Q: What surface of the target does this nanobody cover?

A: It covers a largely hydrophobic patch of helices, edged with charged residues, and an adjoining proline-rich loop on KstR2, an HTH-type transcriptional repressor from Pseudomonadota. All structures and binding effects here are computed predictions, not measurements.

Q: Here are the sequences, each numbered sequentially, without an antibody numbering scheme.

Target: MSDVVSVPDRKSFSKKAPDVRRQELIDATFRCLCDRGVFETSVRTIASEAGLSLGMVRHHFNSKDELLAATYRNMSERLKEQTQELLARTPPDSMSQLVAFINAGLQPPLLDRNYVRIRFLFFELTHTNKVVKRVHEEIYARFEQQLLALVTAVARDHGSKADCRMVTRTITTYLKGIWAEWTLSSDDFEPRELLAQMMSFWLGMLAPDVVPAQMPIDRPAGVDKRVTAGSKRKPAAKKAAAPSRRTRTASPA

Starting nanobody: QVQLVESGGGSVQAGGSLRLSCAASGKDFVILYAGWFRQAPGKEREGVAALNVGSGKTYYADSVKGRFTVSLDNAKNTVYLQMNSLKPEDTALYYCAALIIVLEKDGVVKLYYYWGQGTQVTVSA

Modelled complex:
Amino acid sequence: MSDVVSVPDRKSFSKKAPDVRRQELIDATFRCLCDRGVFETSVRTIASEAGLSLGMVRHHFNSKDELLAATYRNMSERLKEQTQELLARTPPDSMSQLVAFINAGLQPPLLDRNYVRIRFLFFELTHTNKVVKRVHEEIYARFEQQLLALVTAVARDHGSKADCRMVTRTITTYLKGIWAEWTLSSDDFEPRELLAQMMSFWLGMLAPDVVPAQMPIDRPAGVDKRVTAGSKRKPAAKKAAAPSRRTRTASPA
Amino acid sequence: QVQLVESGGGSVQAGGSLRLSCAASGKDFVILYAGWFRQAPGKEREGVAALNVGSGKTYYADSVKGRFTVSLDNAKNTVYLQMNSLKPEDTALYYCAALIIVLEKDGVVKLYYYWGQGTQVTVSA
């Protein structure tokens, strides 16, 4: 905790609505898990961390298990929000959307050793906490459904006969492996670089027939405009070879 | 950012060989597809050879099958075109092109088509 600045700020006491109190308890729970682990985290230590009474904690949550489950759900909502923001900034073609979706959980602020370690803590808790298990199943089903839809869209758009369910499974399995390596390895492991190396294999199965004959030919040397991957044939937004229209993208954004 | 630099062009007699290279430079990128195109004077640009890195599939124009080989050296981020048994009709300006993923630090992923400047190949009878 002391070395992590990405966790939510500690909040001063407030006489605010119940939603604010619930969020304060959730944030305090995350901090306690980072600092103390699950065995040394109790309703009492969470109350102290939040600056709230035990009575206030019991008012909002019936048990430590419910508070843990709410904390896990909150982590999932943060990933969902980060993913949505990234997809909104990403070109709408299926390949760009898939690549952005896969990459979304491997960047700041969520690419943080404590955040990833706490995610694995919740994986373990699914064996003994039924509410955490239900939250986990909901998160995982939604993630896999969305990933499969994106994988299938790329395969369809590019005429691939790949087994999209198998490709989806390899992606989800590989991401868990990257997370595990992130938490176990020394400081020089870079998860985004490893993911990038695997993307060529997945995209190669899903878009095997990108035809070079349709590649854009009107671009400046060494620095290229963003284009729809593999399928862009008439870039309506690209200007004729007028050099002045290129000033916005003289360096890649 | 990412740049493609071709080399290895030149003049050779019919039946000879040349090896073209296309070095990709920059950071935090992965090559998905790489290919070679050519354009002879007065003719349309045509695809010569291409490689899908992930699938390992290759493409060759019928006119070059059996004579040309495309490959990638991942350690050097360099795409090669080995041209054997060259014919005068292979004379052209040869271009390297690639589809590349660029991973920005803010999490944005960008897919680009990059083209090199071209390198001249001249095959004399």

What happens with Tyr33→Ser in CDR1 and Val108→Asp in CDR3?

A: This mutant is a better predicted binder. Tyr33 hydrogen-bonds to the backbone of target Ala207 and rests against target Val210, whereas serine only grazes that loop. The nanobody shifts, and its Asn52 and Tyr59 gain hydrogen bonds to the target's Val210 backbone and Asp209, respectively. Asp108 turns a faint contact with target Arg89 into a salt bridge. Either the extra room or the charge pairing could be responsible. This mutant becomes the parent, the best design so far, on which changes are made.

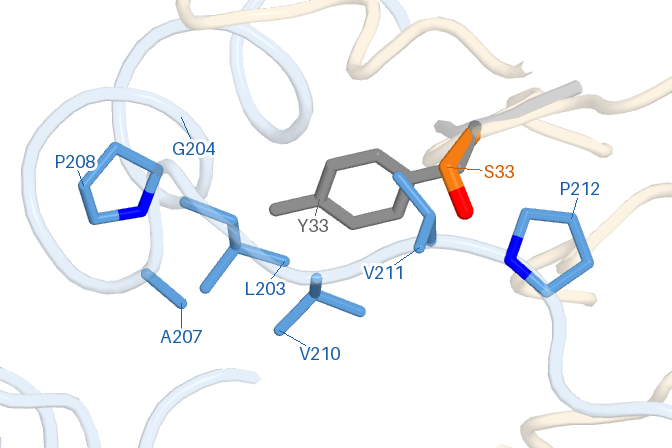
Tyr33→Ser beside target Ala207, Val210 and Val211, with the old side chain gray, the new one orange and target residues blue. These views use one predicted model apiece and draw its polar contacts as dashes; the description keeps to bonds found in a majority of the models.

Q: What about Asn52→Tyr, Asp106→Gln and Leu111→Met?

A: Together they give a large predicted loss, so the parent stays. In the parent, Asn52 hydrogen-bonds to the backbone of target Ala207 and Val210, the backbone of Asp106 bonds to target Arg89, and Leu111 sits against target Met95. The mutant cannot be placed reliably on the target, so its contacts cannot tell us which change is responsible.

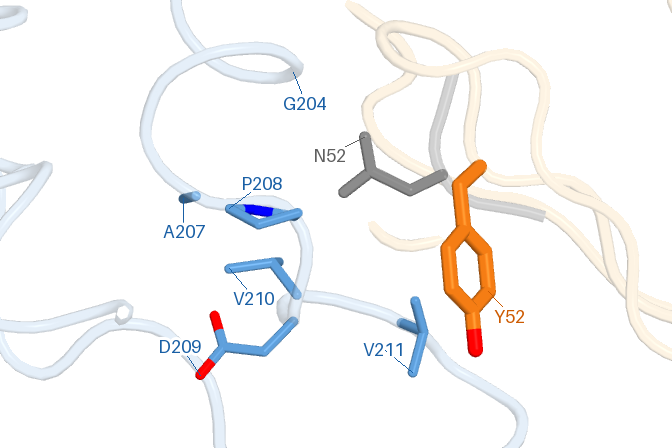
Asn52→Tyr near the target loop from Ala207 to Val211.

Q: How does Gly107→Ala in CDR3 fare?

A: It is predicted to weaken binding greatly and is dropped. The glycine backbone hydrogen-bonds to target Asn103 and Gln107, while alanine merely brushes target Gln107 and Arg192. The nanobody moves, and CDR2 loses polar contacts with target Pro208 and Asp209. Glycine allows tight spacing and unusual backbone angles, so even an added methyl group may disturb the fit.

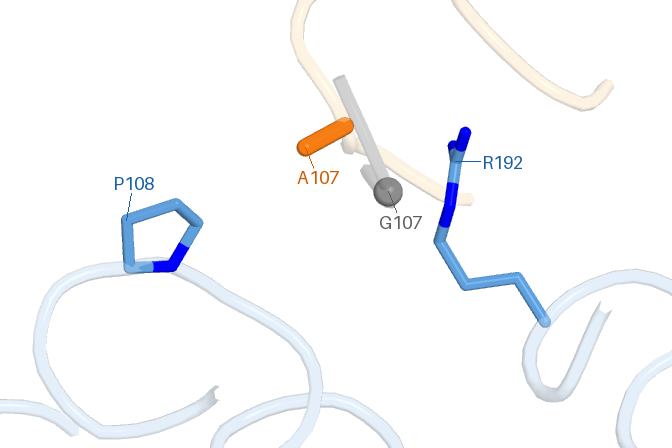
Gly107→Ala near target Pro108 and Arg192, with the parent overlaid on the new pose.

Q: And Leu32→Phe in CDR1 with Lys105→Pro in CDR3?

A: Predicted binding is about the same, and neither is kept. Leu32 touches target Leu203, and the larger phenylalanine also reaches target Met95 and Val210. Position 105 makes little contact either way. As the nanobody shifts, its Leu99 meets target Pro212, but its Tyr59 leaves target Asp209 and Val211, so gains and losses may cancel.

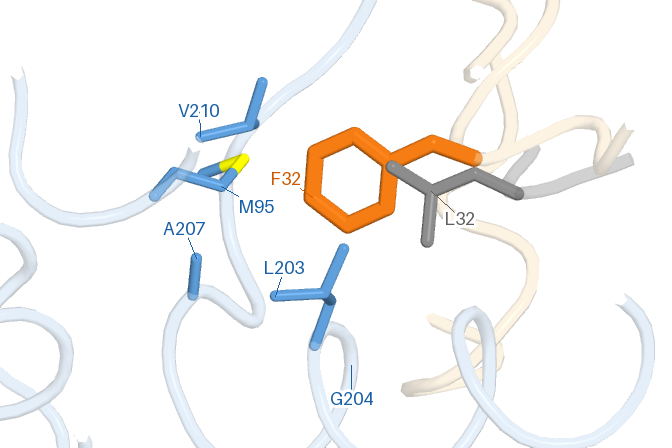
Leu32→Phe among target Met95, Leu203 and Val210.

Q: What does Asn52→Tyr do alone?

A: The mutant is expected to be a much weaker binder, so the parent stands. Tyrosine lies against target Pro208 and Val211 but lacks asparagine's hydrogen bonds to the loop backbone. Its CDR2 neighbours Ser55 and Lys57 also lose hold of target Pro208. A compact amide seems to suit this backbone better than a bulky ring, and this change could suffice to explain the earlier triple mutant.

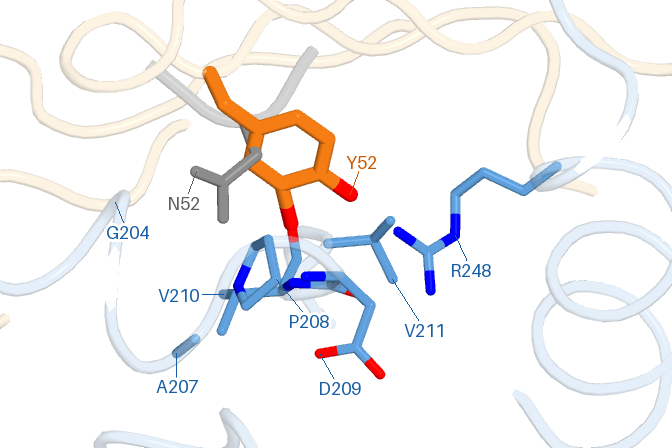
Asn52→Tyr with target Ala207, Pro208, Val210 and Val211.

Q: What about Ser55→Asp, also in CDR2?

A: That is a large predicted loss, and serine stays. Serine nestles against target Pro208 and hydrogen-bonds to its backbone, whereas aspartate only skims target Gly204. The shifted nanobody gains some contacts, but its Asn52 loses target Ala207 and Pro208, and its Leu32 loses target Leu203. A likely reason is that a carboxylate cannot donate a hydrogen bond as a hydroxyl can.

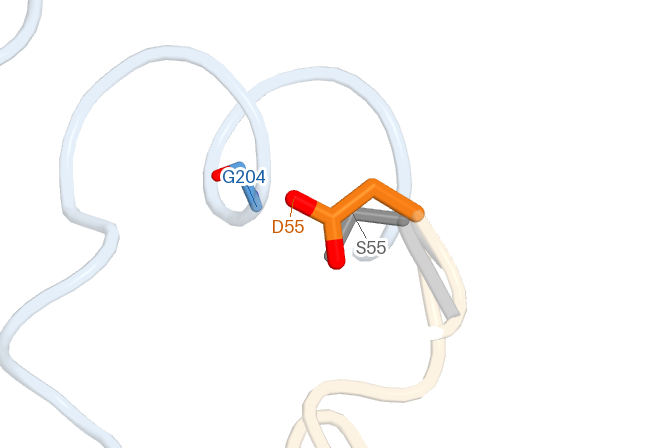
Ser55→Asp near target Gly204, with the parent overlaid on the new pose.

Q: What comes of Tyr112→Lys in CDR3?

A: It is predicted to strengthen binding and joins the parent. Tyrosine scarcely reaches target Arg226, and lysine has no consistent partner. The pose adjusts, removing contacts between binder Lys57 and target Pro208 and between binder Gly107 and target Asn103. The contacts do not explain this gain.

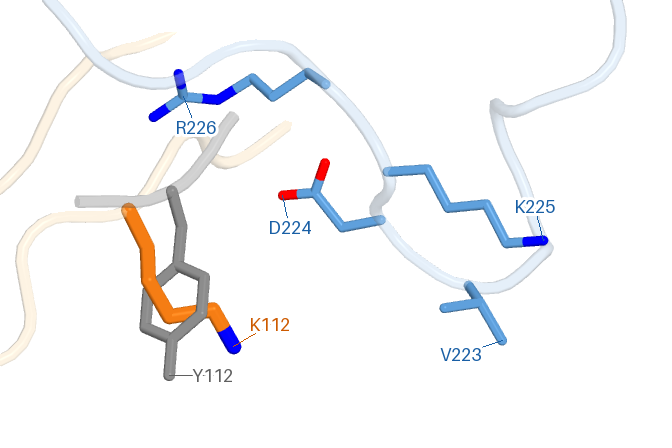
Tyr112→Lys near target Asp224, Lys225 and Arg226.

Q: And its neighbour, Tyr113→Asp?

A: This is a predicted gain, and it is carried forward. Tyrosine rests on target Pro212. Aspartate keeps that contact, adds target Ala213 and hydrogen-bonds to its backbone, although binder Phe37 slips off target Pro212. A short hydrogen-bond acceptor plausibly suits this exposed stretch of backbone.

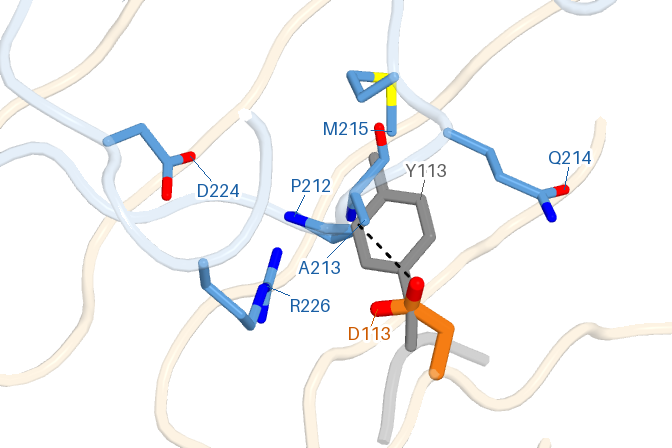
Tyr113→Asp beside target Pro212, Ala213 and Gln214.

Q: How about Lys57→Tyr, Ala98→Gly and Asp113→Phe together?

A: This mutant is a far poorer predicted binder and is set aside. Tyr57 contacts target Asp209 and Val211 but gives up lysine's salt bridge to that aspartate. Phe113 keeps target Pro212 but loses the backbone bond to target Ala213. Position 98 in CDR3 hardly meets the target either way. The lost polar contacts are plausible causes, though no change is isolated.

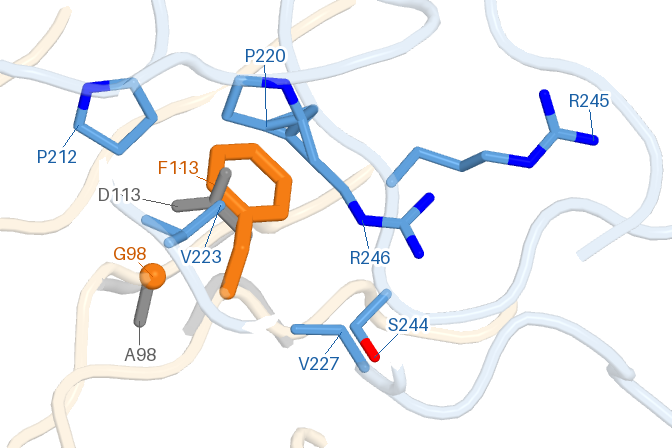
Asp113→Phe and Ala98→Gly with target Pro212, Pro220 and Val223, the parent overlaid on the new pose.

Q: What does Lys57→Asn do?

A: It leaves predicted binding essentially unchanged, so the parent keeps lysine. Asparagine replaces the salt bridge with hydrogen bonds to target Asp209 and the backbone of target Pro208. A positive charge therefore seems dispensable here if other polar contacts take its place.

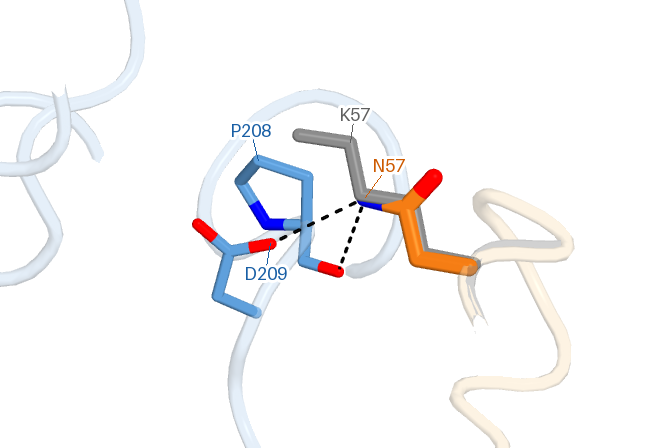
Lys57→Asn beside target Pro208 and Asp209.

Q: What about Asp28→Thr, Val53→Ala and Ile101→Leu, one in each CDR?

A: The result is expected to be a stronger binder and becomes the parent. Thr28 leans on target Arg192, where aspartate makes a salt bridge. Position 53 stays at the fringe of target Ser200. Leu101 keeps isoleucine's contact with target Val99 and adds target Met199. Elsewhere, binder Phe37 gains target Pro216, and binder Asn52 loses a bond to the backbone of target Pro208. Fuller hydrophobic packing may help, but the credit belongs to the set.

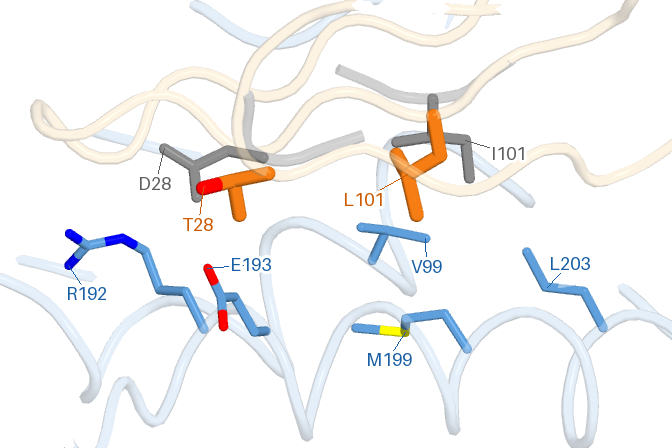
Ile101→Leu and Asp28→Thr with target Val99, Arg192 and Met199.

Q: What happens with Leu32→Phe plus Leu103→Ile and Val109→Ile in CDR3?

A: There is no clear predicted difference, and the parent is retained. Phe32 keeps target Ser200 and Leu203 and adds target Met95, Gly204 and Val210. Position 103 moves from the target's Asn103, Leu195 and Ala196 to its charged Arg192 and Glu193. Val109 touches target Val99 and Ala100, while isoleucine leaves the latter and spreads into the vacated patch. Binder Ser33 loses its bond to the backbone of target Val210, so the wider packing comes with losses elsewhere.

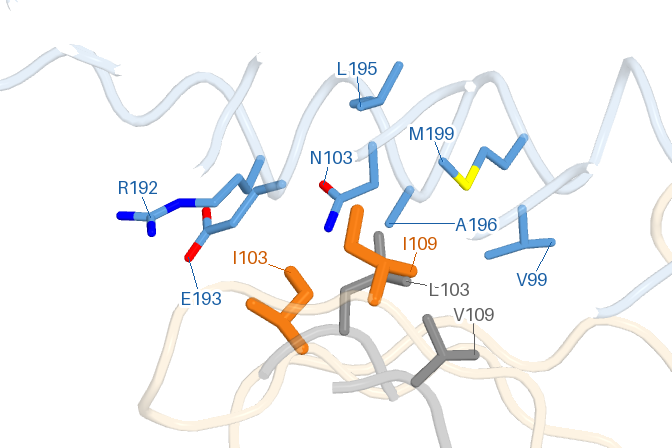
Val109→Ile and Leu103→Ile among target Val99, Asn103, Arg192 and Leu195.

Q: And just Leu103→Ile with Val109→Ile?

A: The pair is predicted to weaken binding and is not kept. Again Ile103 moves toward target Arg192 and Glu193, while Ile109 takes over target Asn103 and Leu195. Binder Ser33 and Asp106 lose their hydrogen bonds to target Val210 and Arg89, respectively. The original shapes may fit these helices better. Comparison with the previous mutant suggests that Phe32 offsets the loss in this setting.

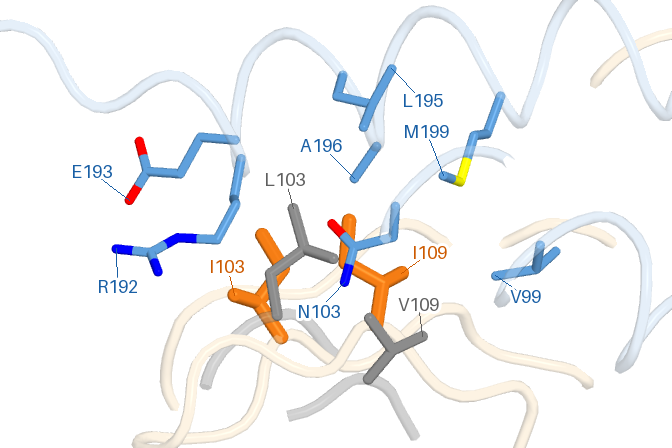
Val109→Ile and Leu103→Ile with target Arg192, Glu193 and Met199, the parent overlaid on the new pose.

Q: How does Gly54→Phe in CDR2 turn out?

A: It makes a poorer predicted binder, so glycine remains. Glycine lightly touches target Ser200 and Gly204, while the ring presses against target Phe201, Gly204 and Met205. The nanobody shifts, CDR1 swaps partners, and binder Lys57 loses target Pro208. Accommodating the ring may cost more than its packing returns.

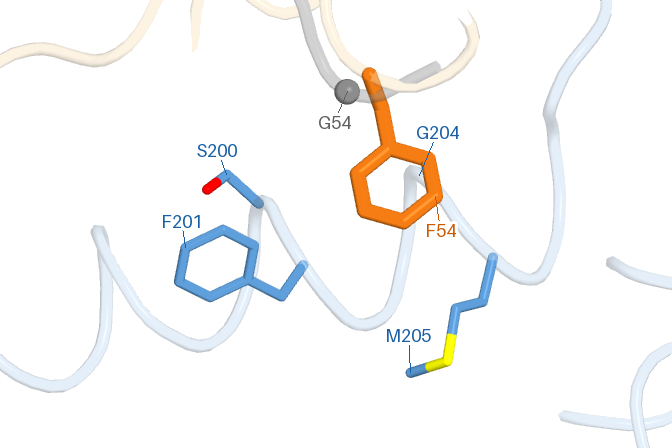
Gly54→Phe near target Ser200, Phe201, Gly204 and Met205.

Q: Which design is best overall?

A: The one carrying Asp28→Thr, Tyr33→Ser, Val53→Ala, Ile101→Leu, Val108→Asp, Tyr112→Lys and Tyr113→Asp. It is expected to be a much stronger binder than the start, and its interface is modelled with confidence.

Final nanobody: QVQLVESGGGSVQAGGSLRLSCAASGKTFVILSAGWFRQAPGKEREGVAALNAGSGKTYYADSVKGRFTVSLDNAKNTVYLQMNSLKPEDTALYYCAALILVLEKDGDVKLKDYWGQGTQVTVSA

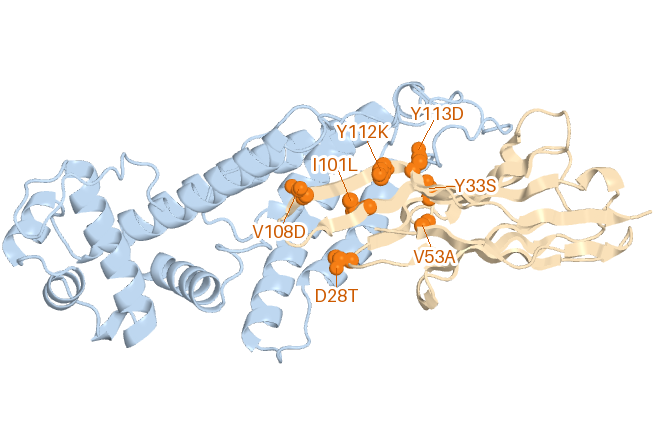
The final complex, with the target pale blue, the nanobody pale orange and side chains that differ from the start as orange spheres.

Q: So what does this target want from a binder?

A: Along the target loop from Ala207 to Ala213, the predictions favor short polar side chains that hydrogen-bond to backbone: the binder's Ser33, Asn52, Ser55 and Asp113. Binder position 57 can be lysine or asparagine, partnering target Asp209 alongside binder Tyr59.

Against the helices, they favor hydrophobic packing by binder Leu32, Leu101, Leu103, Val109 and Leu111, with phenylalanine tolerated at 32. Binder Asp108 pairs with target Arg89, though its separate contribution is unknown.

They also favor keeping glycine at binder positions 54 and 107, and avoiding aromatic rings at 52 and 113, aspartate at 55, and paired isoleucines at 103 and 109. On this surface, extra bulk tends to do less for predicted binding than well-placed hydrogen bonds to the loop.